The target is a DUF2218 domain-containing protein from Actinoalloteichus.

Target sequence: MTELISDHGGHESRAFVPTHRAARYAKQLTNHFGHRVDAEWHEPVGTVRFGEGGVAVLTAEEGGLRMVATAPGSEGLATVERVVGDHLLKFATQDELRVEWVRTP

Starting binder: SIEEKLEKLKKEIEIMKKEIEKFKKLIKEILKELKEKGVSPEEIKKIRAKLKMILIMMEFYLLDLEEEYKQLLKEYEEDEDEDEDEEEEQ

This is the structural model for those sequences.
Amino acid sequence: MTELISDHGGHESRAFVPTHRAARYAKQLTNHFGHRVDAEWHEPVGTVRFGEGGVAVLTAEEGGLRMVATAPGSEGLATVERVVGDHLLKFATQDELRVEWVRTP
Amino acid sequence: SIEEKLEKLKKEIEIMKKEIEKFKKLIKEILKELKEKGVSPEEIKKIRAKLKMILIMMEFYLLDLEEEYKQLLKEYEEDEDEDEDEEEEQ
């Protein structure tokens, strides 16, 4: 499964952001994006679908927020990374979060 | 001044709305031309996805500008009331 996705699937990027407020941020992000795109919050997971342009899955875990972005192309993936990451930082002004996206092969 | 910031935001919002509408029209023309030139449906789908993501980014930028405007307007109205109260108490 994973190898087939890596060979023939879209582009993928992952980030894990340490925070004690992961569930709050995941829900807040999912609800915010839901104003313009299809977004569903099913605790502890938010799924944000940017139409044909990509998907972001936000999972609240112990110790942090896992974010997985996928898109059909490298440029679309960069857009998902930027939109999700910048909004997380916008909401988290008090926590000094850092978002480091790692592209998966 | 706060009033100048509010007017600047209002102009940026109007400009962004116009740019979004222009880009929507441009997307339609680009996709139409690619189809007429016989570009494969799979390639058109990839280009459409890229263009739609740019449009979505623009839409969220507009949403964020509108939220900033509302927040600044709220602060301005509170500051205006506070300043007026202080001047009247002199």
């Amino acid at each position: 499964m994973t190898e087939l996705i890596s060979d023939h699937g879209g582009h993928e990027s992952r980030a894990f952001v340490p925070t004690h407020r992961a569930a709050r941020y995941a829900k807040q992000l999912t609800n915010h994006f839901g104003h313009r795109v299809d977004a569903e919050w099913h605790e502890p997971v938010g799924t944000v679908r940017f139409g044909e342009g990509g998907v972001a899955v936000l999972t609240a875990e112990e110790g942090g927020l896992r974010m997985v972005a996928t898109a059909p192309g490298s440029e679309g993936l960069a857009t998902v990374e930027r939109v999700v990451g910048d909004h997380l930082l916008k909401f988290a002004t008090q926590d000094e979060l850092r978002v480091e996206w790692v592209r998966t092969p | 001044s706060i009033e100048e910031k509010l007017e600047k935001l209002k102009k940026e919002i109007e400009i962004m709305k116009k740019e979004i509408e222009k880009f929507k029209k441009l997307i339609k023309e680009i996709l139409k031309e690619l189809k007429e030139k016989g570009v494969s449906p799979e390639e058109i789908k990839k280009i459409r996805a890229k263009l739609k993501m740019i449009l979505i980014m623009m839409e969220f930028y507009l949403l964020d500008l509108e939220e900033e405007y509302k927040q600044l307007l709220k602060e301005y109205e509170e500051d205006e009331d506070e300043d007026e109260d202080e001047e009247e108490e002199q």

All the structures and effects on binding described here are computed predictions, not laboratory measurements.

Round 1 makes the swaps R48Y/E67K in the binder's second helix. The starting design has no reliable placement on the target, so neither Arg48 nor Glu67 can be assigned a partner. The variant ranks lower and is dropped. Its placement is also uncertain, leaving no contacts to explain the decline.

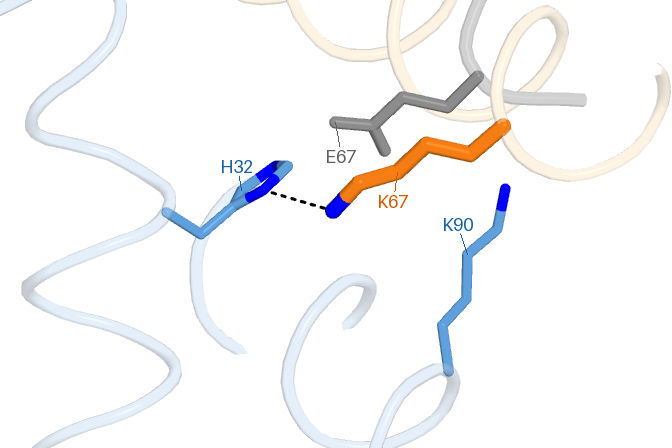
E67K with target His32 and Lys90, showing the old side chain in gray, the new one in orange and target residues in blue. The close-ups each come from a single predicted structure, whose polar contacts are dashed; a bond that most other predictions lack is treated as absent in the text.

Round 2 tries E59P in the same helix, where Glu59 has no established contact. The ranking is essentially unchanged, and the start remains the running best. Proline usually strains a helix, but with neither design docking convincingly, there may be little interface to spoil.

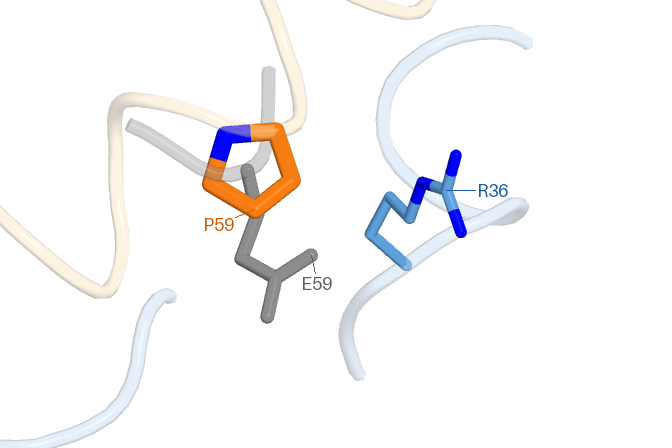
E59P beside target Arg36.

In round 3, D64E lengthens the binder's Asp64, also without a known partner, by one methylene. This ranks lower and is set aside. The charge is conserved and the docking still unresolved, so the cause is unclear.

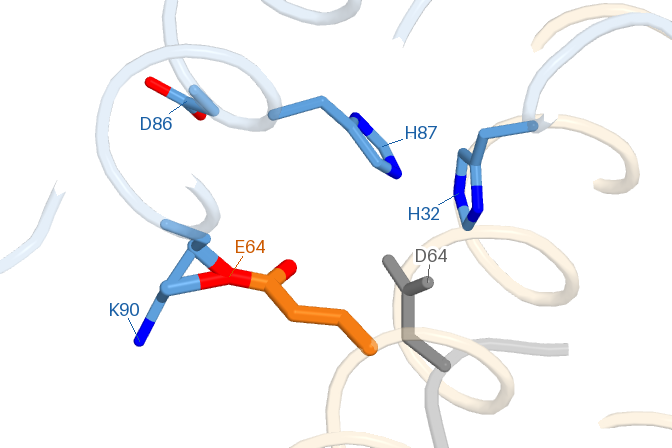
D64E among target His32, Asp86, His87 and Lys90.

Round 4, I56V/F60N/L63Q, replaces three hydrophobic residues of the second helix, none with defined contacts. The combination is expected to reduce affinity, and the start stands. No dependable complex emerges, though the two amides plausibly remove nonpolar surface that the helix could bury against the target.

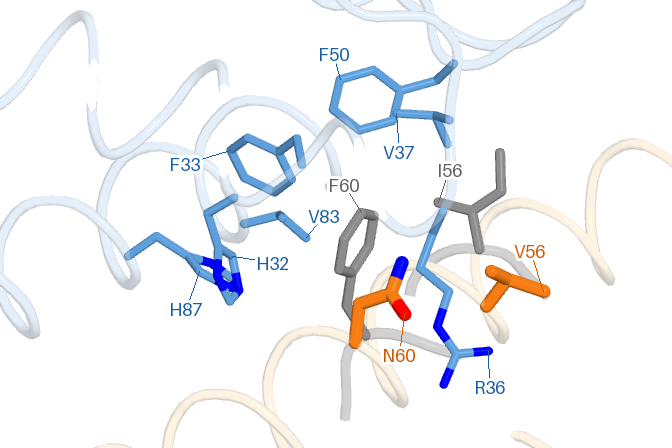
F60N and I56V with target Phe33, Arg36, Val37 and Phe50.

Round 5 applies A49S/M53L/L63F along that helix, again at residues with no assignable partners. It ranks higher and becomes the running best. The binder now has a defined seat: its Ser49 hydrogen-bonds to and rests against target Glu52, its Leu53 lies on target Gly76 and Thr79, and its Phe63 meets target His32 and His35. Leucine may suit the shallow surface left by a helical glycine, and an aromatic ring is a natural partner for histidines, but no single swap can be credited.

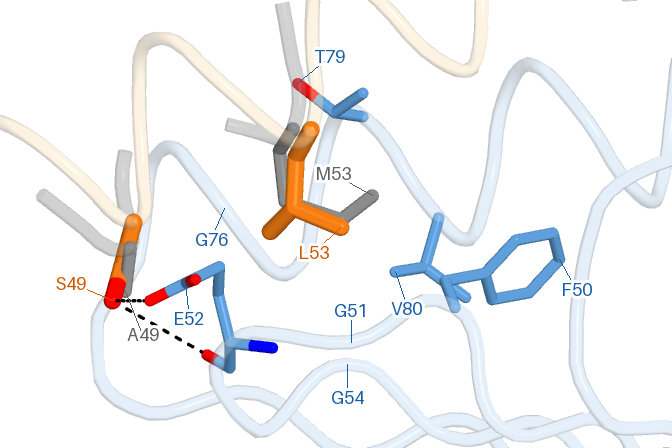
M53L and A49S with target Phe50, Glu52, Gly76 and Thr79.

In round 6 the swaps are K52P/I56V/E59Q. The binder's Lys52, Ile56 and Glu59 touch target Glu52, Phe50 and Arg36, respectively. A large reduction in affinity is expected, so the round 5 design stays. The variant no longer docks reliably. Proline is my first suspect, since it breaks backbone hydrogen bonding within the contact helix, although the other swaps may contribute.

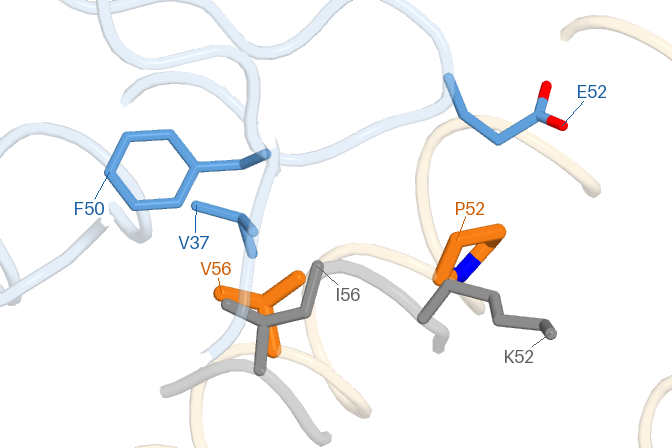
I56V and K52P near target Val37, Phe50 and Glu52.

Round 7 is the single swap K50A, removing a binder lysine that lies against target Glu75 and forms a salt bridge with it. The change is expected to enhance affinity and is carried forward. Ala50 makes no persistent contact, and binder Asp64 stops packing against target Lys90, so the contacts do not explain the gain. Perhaps an exposed salt bridge repays too little for confining a long side chain, while alanine supports the helix.

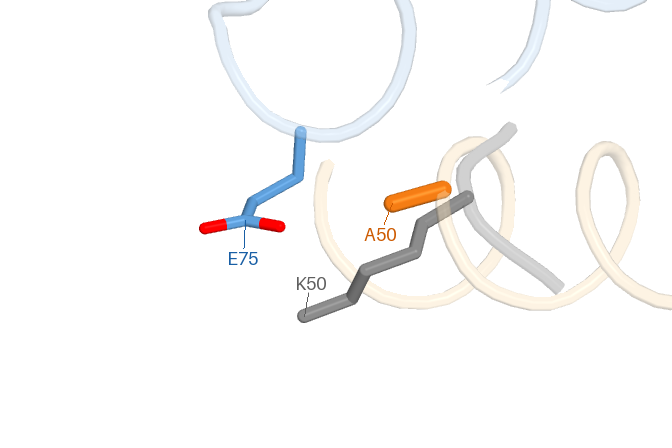
K50A beside target Glu75.

Round 8 brings S49P/K52R/F63L. Binder Ser49 and Lys52 both touch target Glu52, the serine with a hydrogen bond, while binder Phe63 spans target His32, His35 and Arg36. The result ranks lower and is discarded. Pro49 keeps the contact without the hydrogen bond, Arg52 finds no lasting partner, and Leu63 reaches only His35. Other contacts shift too, with target Phe50 gaining binder Leu53 but losing binder Phe60. Both the missing ring and a proline-distorted helix could be responsible.

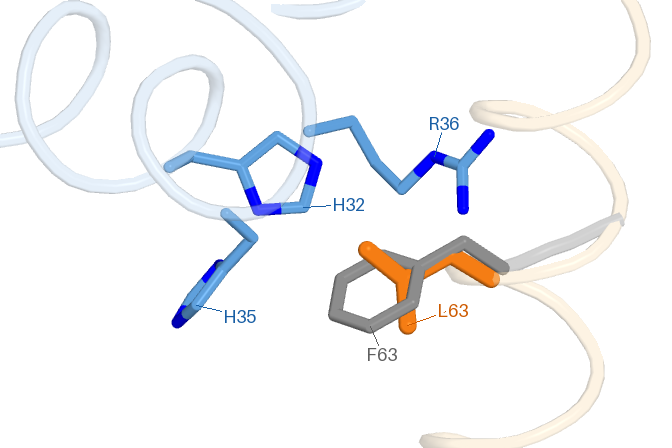
F63L with target His32, His35 and Arg36.

Round 9 combines K46L/I56T/E78N/E89P. Of the outgoing binder residues, only Ile56 has a steady partner, target Phe50. This design ranks higher and takes over as the running best. Leu46 now sits against target Pro72, while Thr56 only grazes target Val37 and Phe50. Binder Asn78, farther along the helix, and Pro89, in a loop, make no regular contact. Binder Arg48 also gains a salt bridge to target Glu52, and binder Leu53 reaches Phe50. Leucine against a nonpolar proline ring is an appealing explanation, though it is not tested alone.

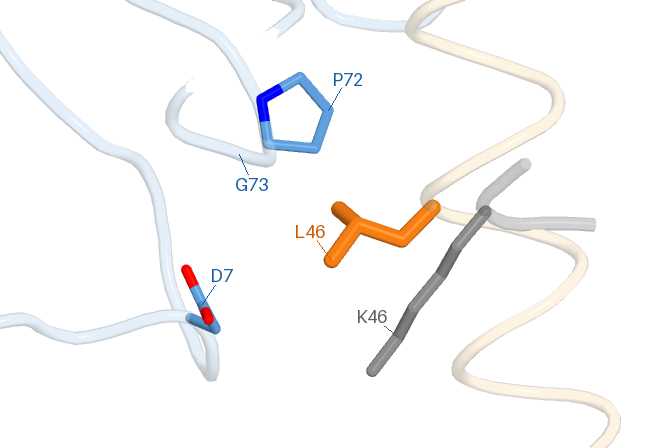
K46L with target Asp7, Pro72 and Gly73.

Round 10 tests A50K/L53M/F60L. Binder Ala50 by now touches target Glu75. Leu53 nestles among target Phe50, Glu52, Gly54, Gly76, Thr79 and Val80, and Phe60 lies against target Phe33, Arg36, Val37 and Phe50. The variant ranks far lower and is rejected. It has no trustworthy placement, possibly because two central hydrophobic contacts are reshaped just as the lysine disfavored in round 7 returns.

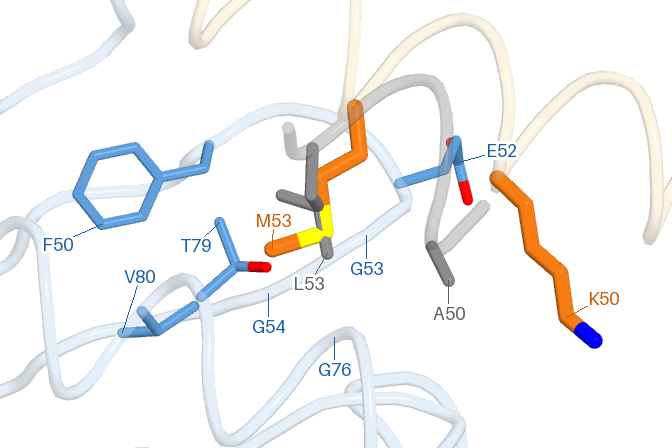
L53M and A50K with target Phe50, Gly54, Gly76, Thr79 and Val80.

Round 11 makes A50L/E59I/F60M/Y61E. Binder Ala50 and Phe60 have the partners just described, Glu59 forms a salt bridge with target Arg36, and Tyr61 hydrogen-bonds to target Asp86 while leaning on target His87. Affinity is expected to fall sharply, and the running best holds. Leu50 still touches Glu75, but Ile59 meets Arg36 without pairing its charge, Met60 retains only Phe33 and Arg36, and Glu61 disengages. Binder Lys52 and Leu53 also let go of target Glu52. The lost polar pairings probably matter, and Asp86 may repel the new glutamate.

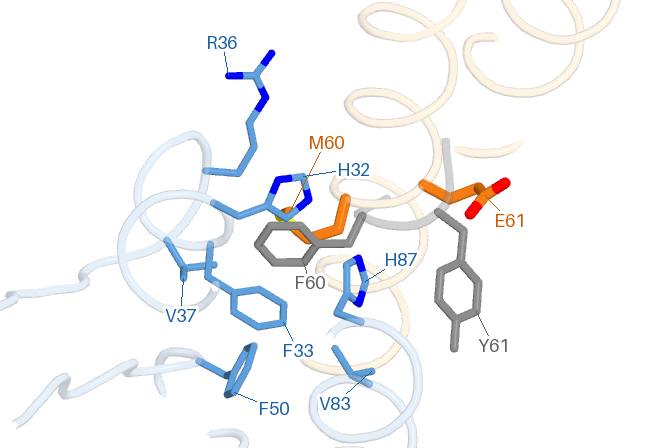
F60M and Y61E with target Phe33, Arg36, Phe50 and His87.

In round 12, L46A/F60Y/F63Q alters the binder residues that cover target Pro72, the patch around target Phe33, and target His32 and His35, respectively. It ranks far lower and is not kept. With the docking now uncertain, I can only infer that trimming the leucine and removing the ring at 63 cost packing, while tyrosine brings a hydroxyl into a largely nonpolar site.

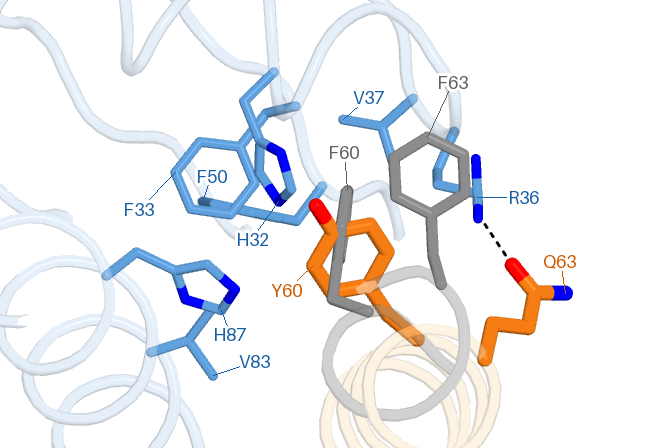
F60Y and F63Q with target His32, Phe33, Arg36 and Val37.

Round 13 introduces L53M/I54E/F60T. Binder Ile54 rests on target Thr79, while Leu53 and Phe60 both adjoin target Phe50 within their broader patches. These swaps are expected to reduce affinity greatly, and none is retained. No clear binding arrangement survives, plausibly because a charge and a small polar side chain break up the helix's hydrophobic face.

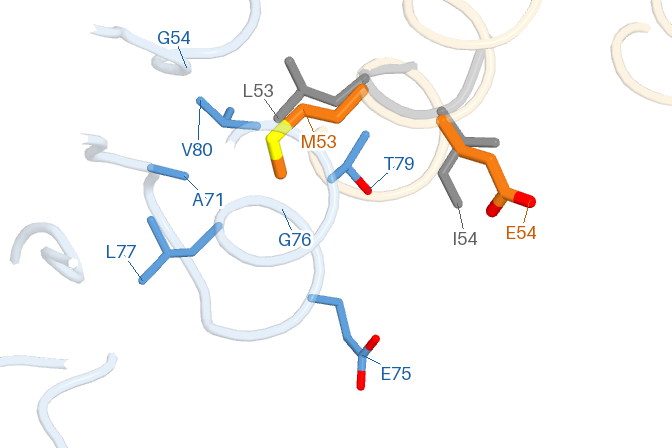
L53M and I54E, with the variant laid onto the earlier design's pose, near target Gly54, Gly76, Thr79 and Val80.

Round 14 tries L46K/I54L/F60Y, at binder residues touching target Pro72, Thr79 and the Phe33 patch, respectively. The design ranks far below the running best, which is unchanged, and it cannot be placed with any assurance. Tyrosine at 60 again accompanies a large loss, consistent with an unwelcome hydroxyl, but giving up Leu46 is also common to both rounds.

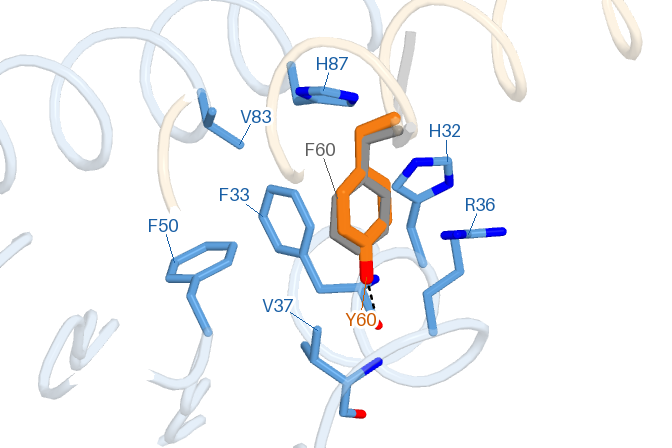
F60Y among target Phe33, Arg36, Val37, Phe50 and Val83.

For round 15 the pair is M57L/F63S. Binder Met57 stretches across target Thr79, Arg82 and Val83, and Phe63 covers target His32, His35 and Arg36. Predicted affinity drops steeply, so the pair is dropped. The complex becomes ill-defined. Serine can hardly replace a ring's surface, and leucine's branching may fit poorly at 57, but the effects cannot be separated.

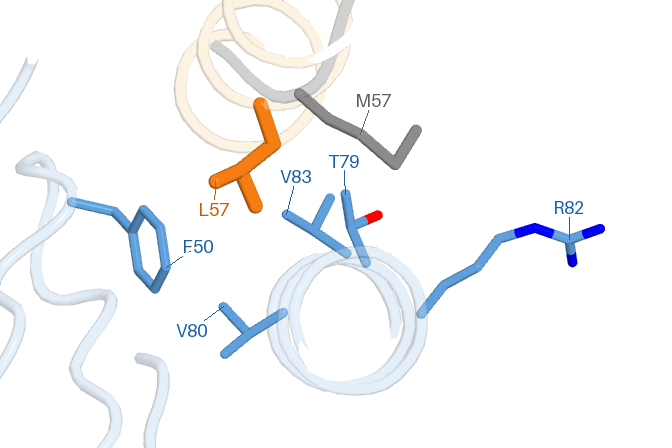
M57L with target Thr79, Val80, Arg82 and Val83.

Round 16 makes S49K/A50G/D64T. Binder Ser49 now just brushes target Glu52 and Pro72, and Ala50 touches target Glu75. Asp64 hydrogen-bonds to target His32 and His87, rests against the latter, and forms a salt bridge with target Lys90. The variant ranks far lower, leaving the round 9 design in place. It lacks a settled position on the target. Threonine probably cannot sustain the carboxylate's network, and glycine may loosen the helix.

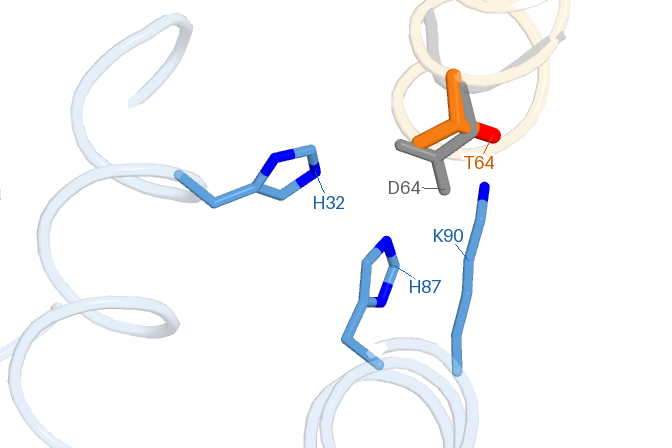
D64T, with the variant laid onto the earlier design's pose, near target His32, His87 and Lys90.

Round 17 applies M57A/F60I. Binder Met57 contacts target Thr79, Arg82 and Val83, and Phe60 contacts target Phe33, Arg36, Val37 and Phe50. The pair is expected to enhance affinity and enters the running best. Ala57 only skims Thr79 and Val83, Ile60 keeps Phe33, Arg36 and Phe50, and binder Tyr61 gains contact with Val83. Smaller nonpolar side chains may let the helix settle more comfortably, although either swap could be driving the gain.

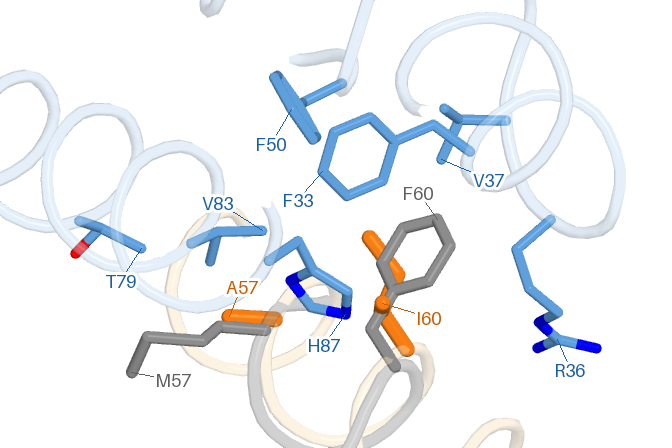
F60I and M57A with target Phe33, Arg36, Phe50, Thr79 and Val83.

Round 18 tests A50L/Y61W/F63M/D64M. Binder Ala50 lightly touches target Glu75 and Gly76, and Tyr61 lies on target Val83 and His87 while hydrogen-bonding to target Asp86. Phe63 covers target His32, His35 and Arg36, and Asp64 hydrogen-bonds to His32 and His87. The set ranks far lower and is not adopted. All the new side chains find the target: Leu50 at Glu75, Trp61 at Asp86 and His87, Met63 at His32 and His35, and Met64 at His32, His87 and Lys90. Yet the hydrogen bonds from 61 and 64 are gone, and binder Leu46 leaves target Pro72. Nonpolar bulk seems a poor substitute for matched polar groups here.

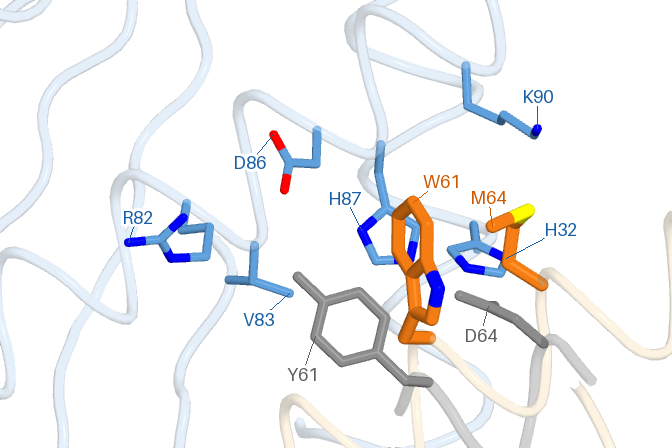
D64M and Y61W with target His32, Asp86, His87 and Lys90.

The best design overall is that of round 17, carrying K46L/A49S/K50A/M53L/I56T/M57A/F60I/L63F/E78N/E89P. It ranks far higher than the start, and its interface is predicted with confidence.

Final binder: SIEEKLEKLKKEIEIMKKEIEKFKKLIKEILKELKEKGVSPEEIKLIRSALKLILTAMEIYLFDLEEEYKQLLKEYENDEDEDEDEEEPQ

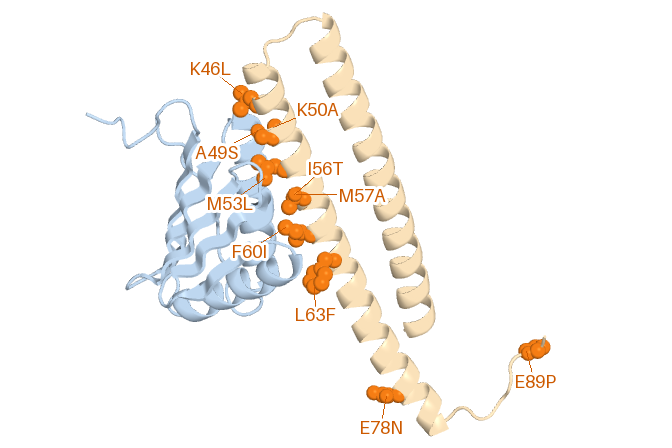
The whole final complex, with the target pale blue, the binder pale orange and side chains that differ from the start as orange spheres.

Against this target, the predictions favor one continuous helix presenting a nonpolar stripe. The binder's Leu46 covers target Pro72, its Leu53 fits among target Phe50, Glu52, Gly54, Gly76 and Thr79, and its Thr56 adjoins Phe50. Binder position 60 appears to need a hydrophobe of suitable shape against target Phe33, Arg36 and Phe50: isoleucine and phenylalanine serve, whereas leucine, methionine, tyrosine and small polar residues occur only in lower-ranked combinations. Phenylalanine is favored at 63, across target His32, His35 and Arg36. Alanine suffices at binder positions 50 and 57, and K50A is the only gain traced to a single swap.

Beside that stripe, the favored designs keep complementary polar groups: binder Lys52 against target Glu52, Glu59 paired with target Arg36, Tyr61 hydrogen-bonded to target Asp86, and Asp64 linking target His32 and His87. The predictions argue against trading these for hydrophobic bulk, placing proline or glycine in the contact stretch of the helix, or making binder positions 60 and 63 polar. Because most swaps come in groups, these preferences are firmer as an overall pattern than as rules for any one residue.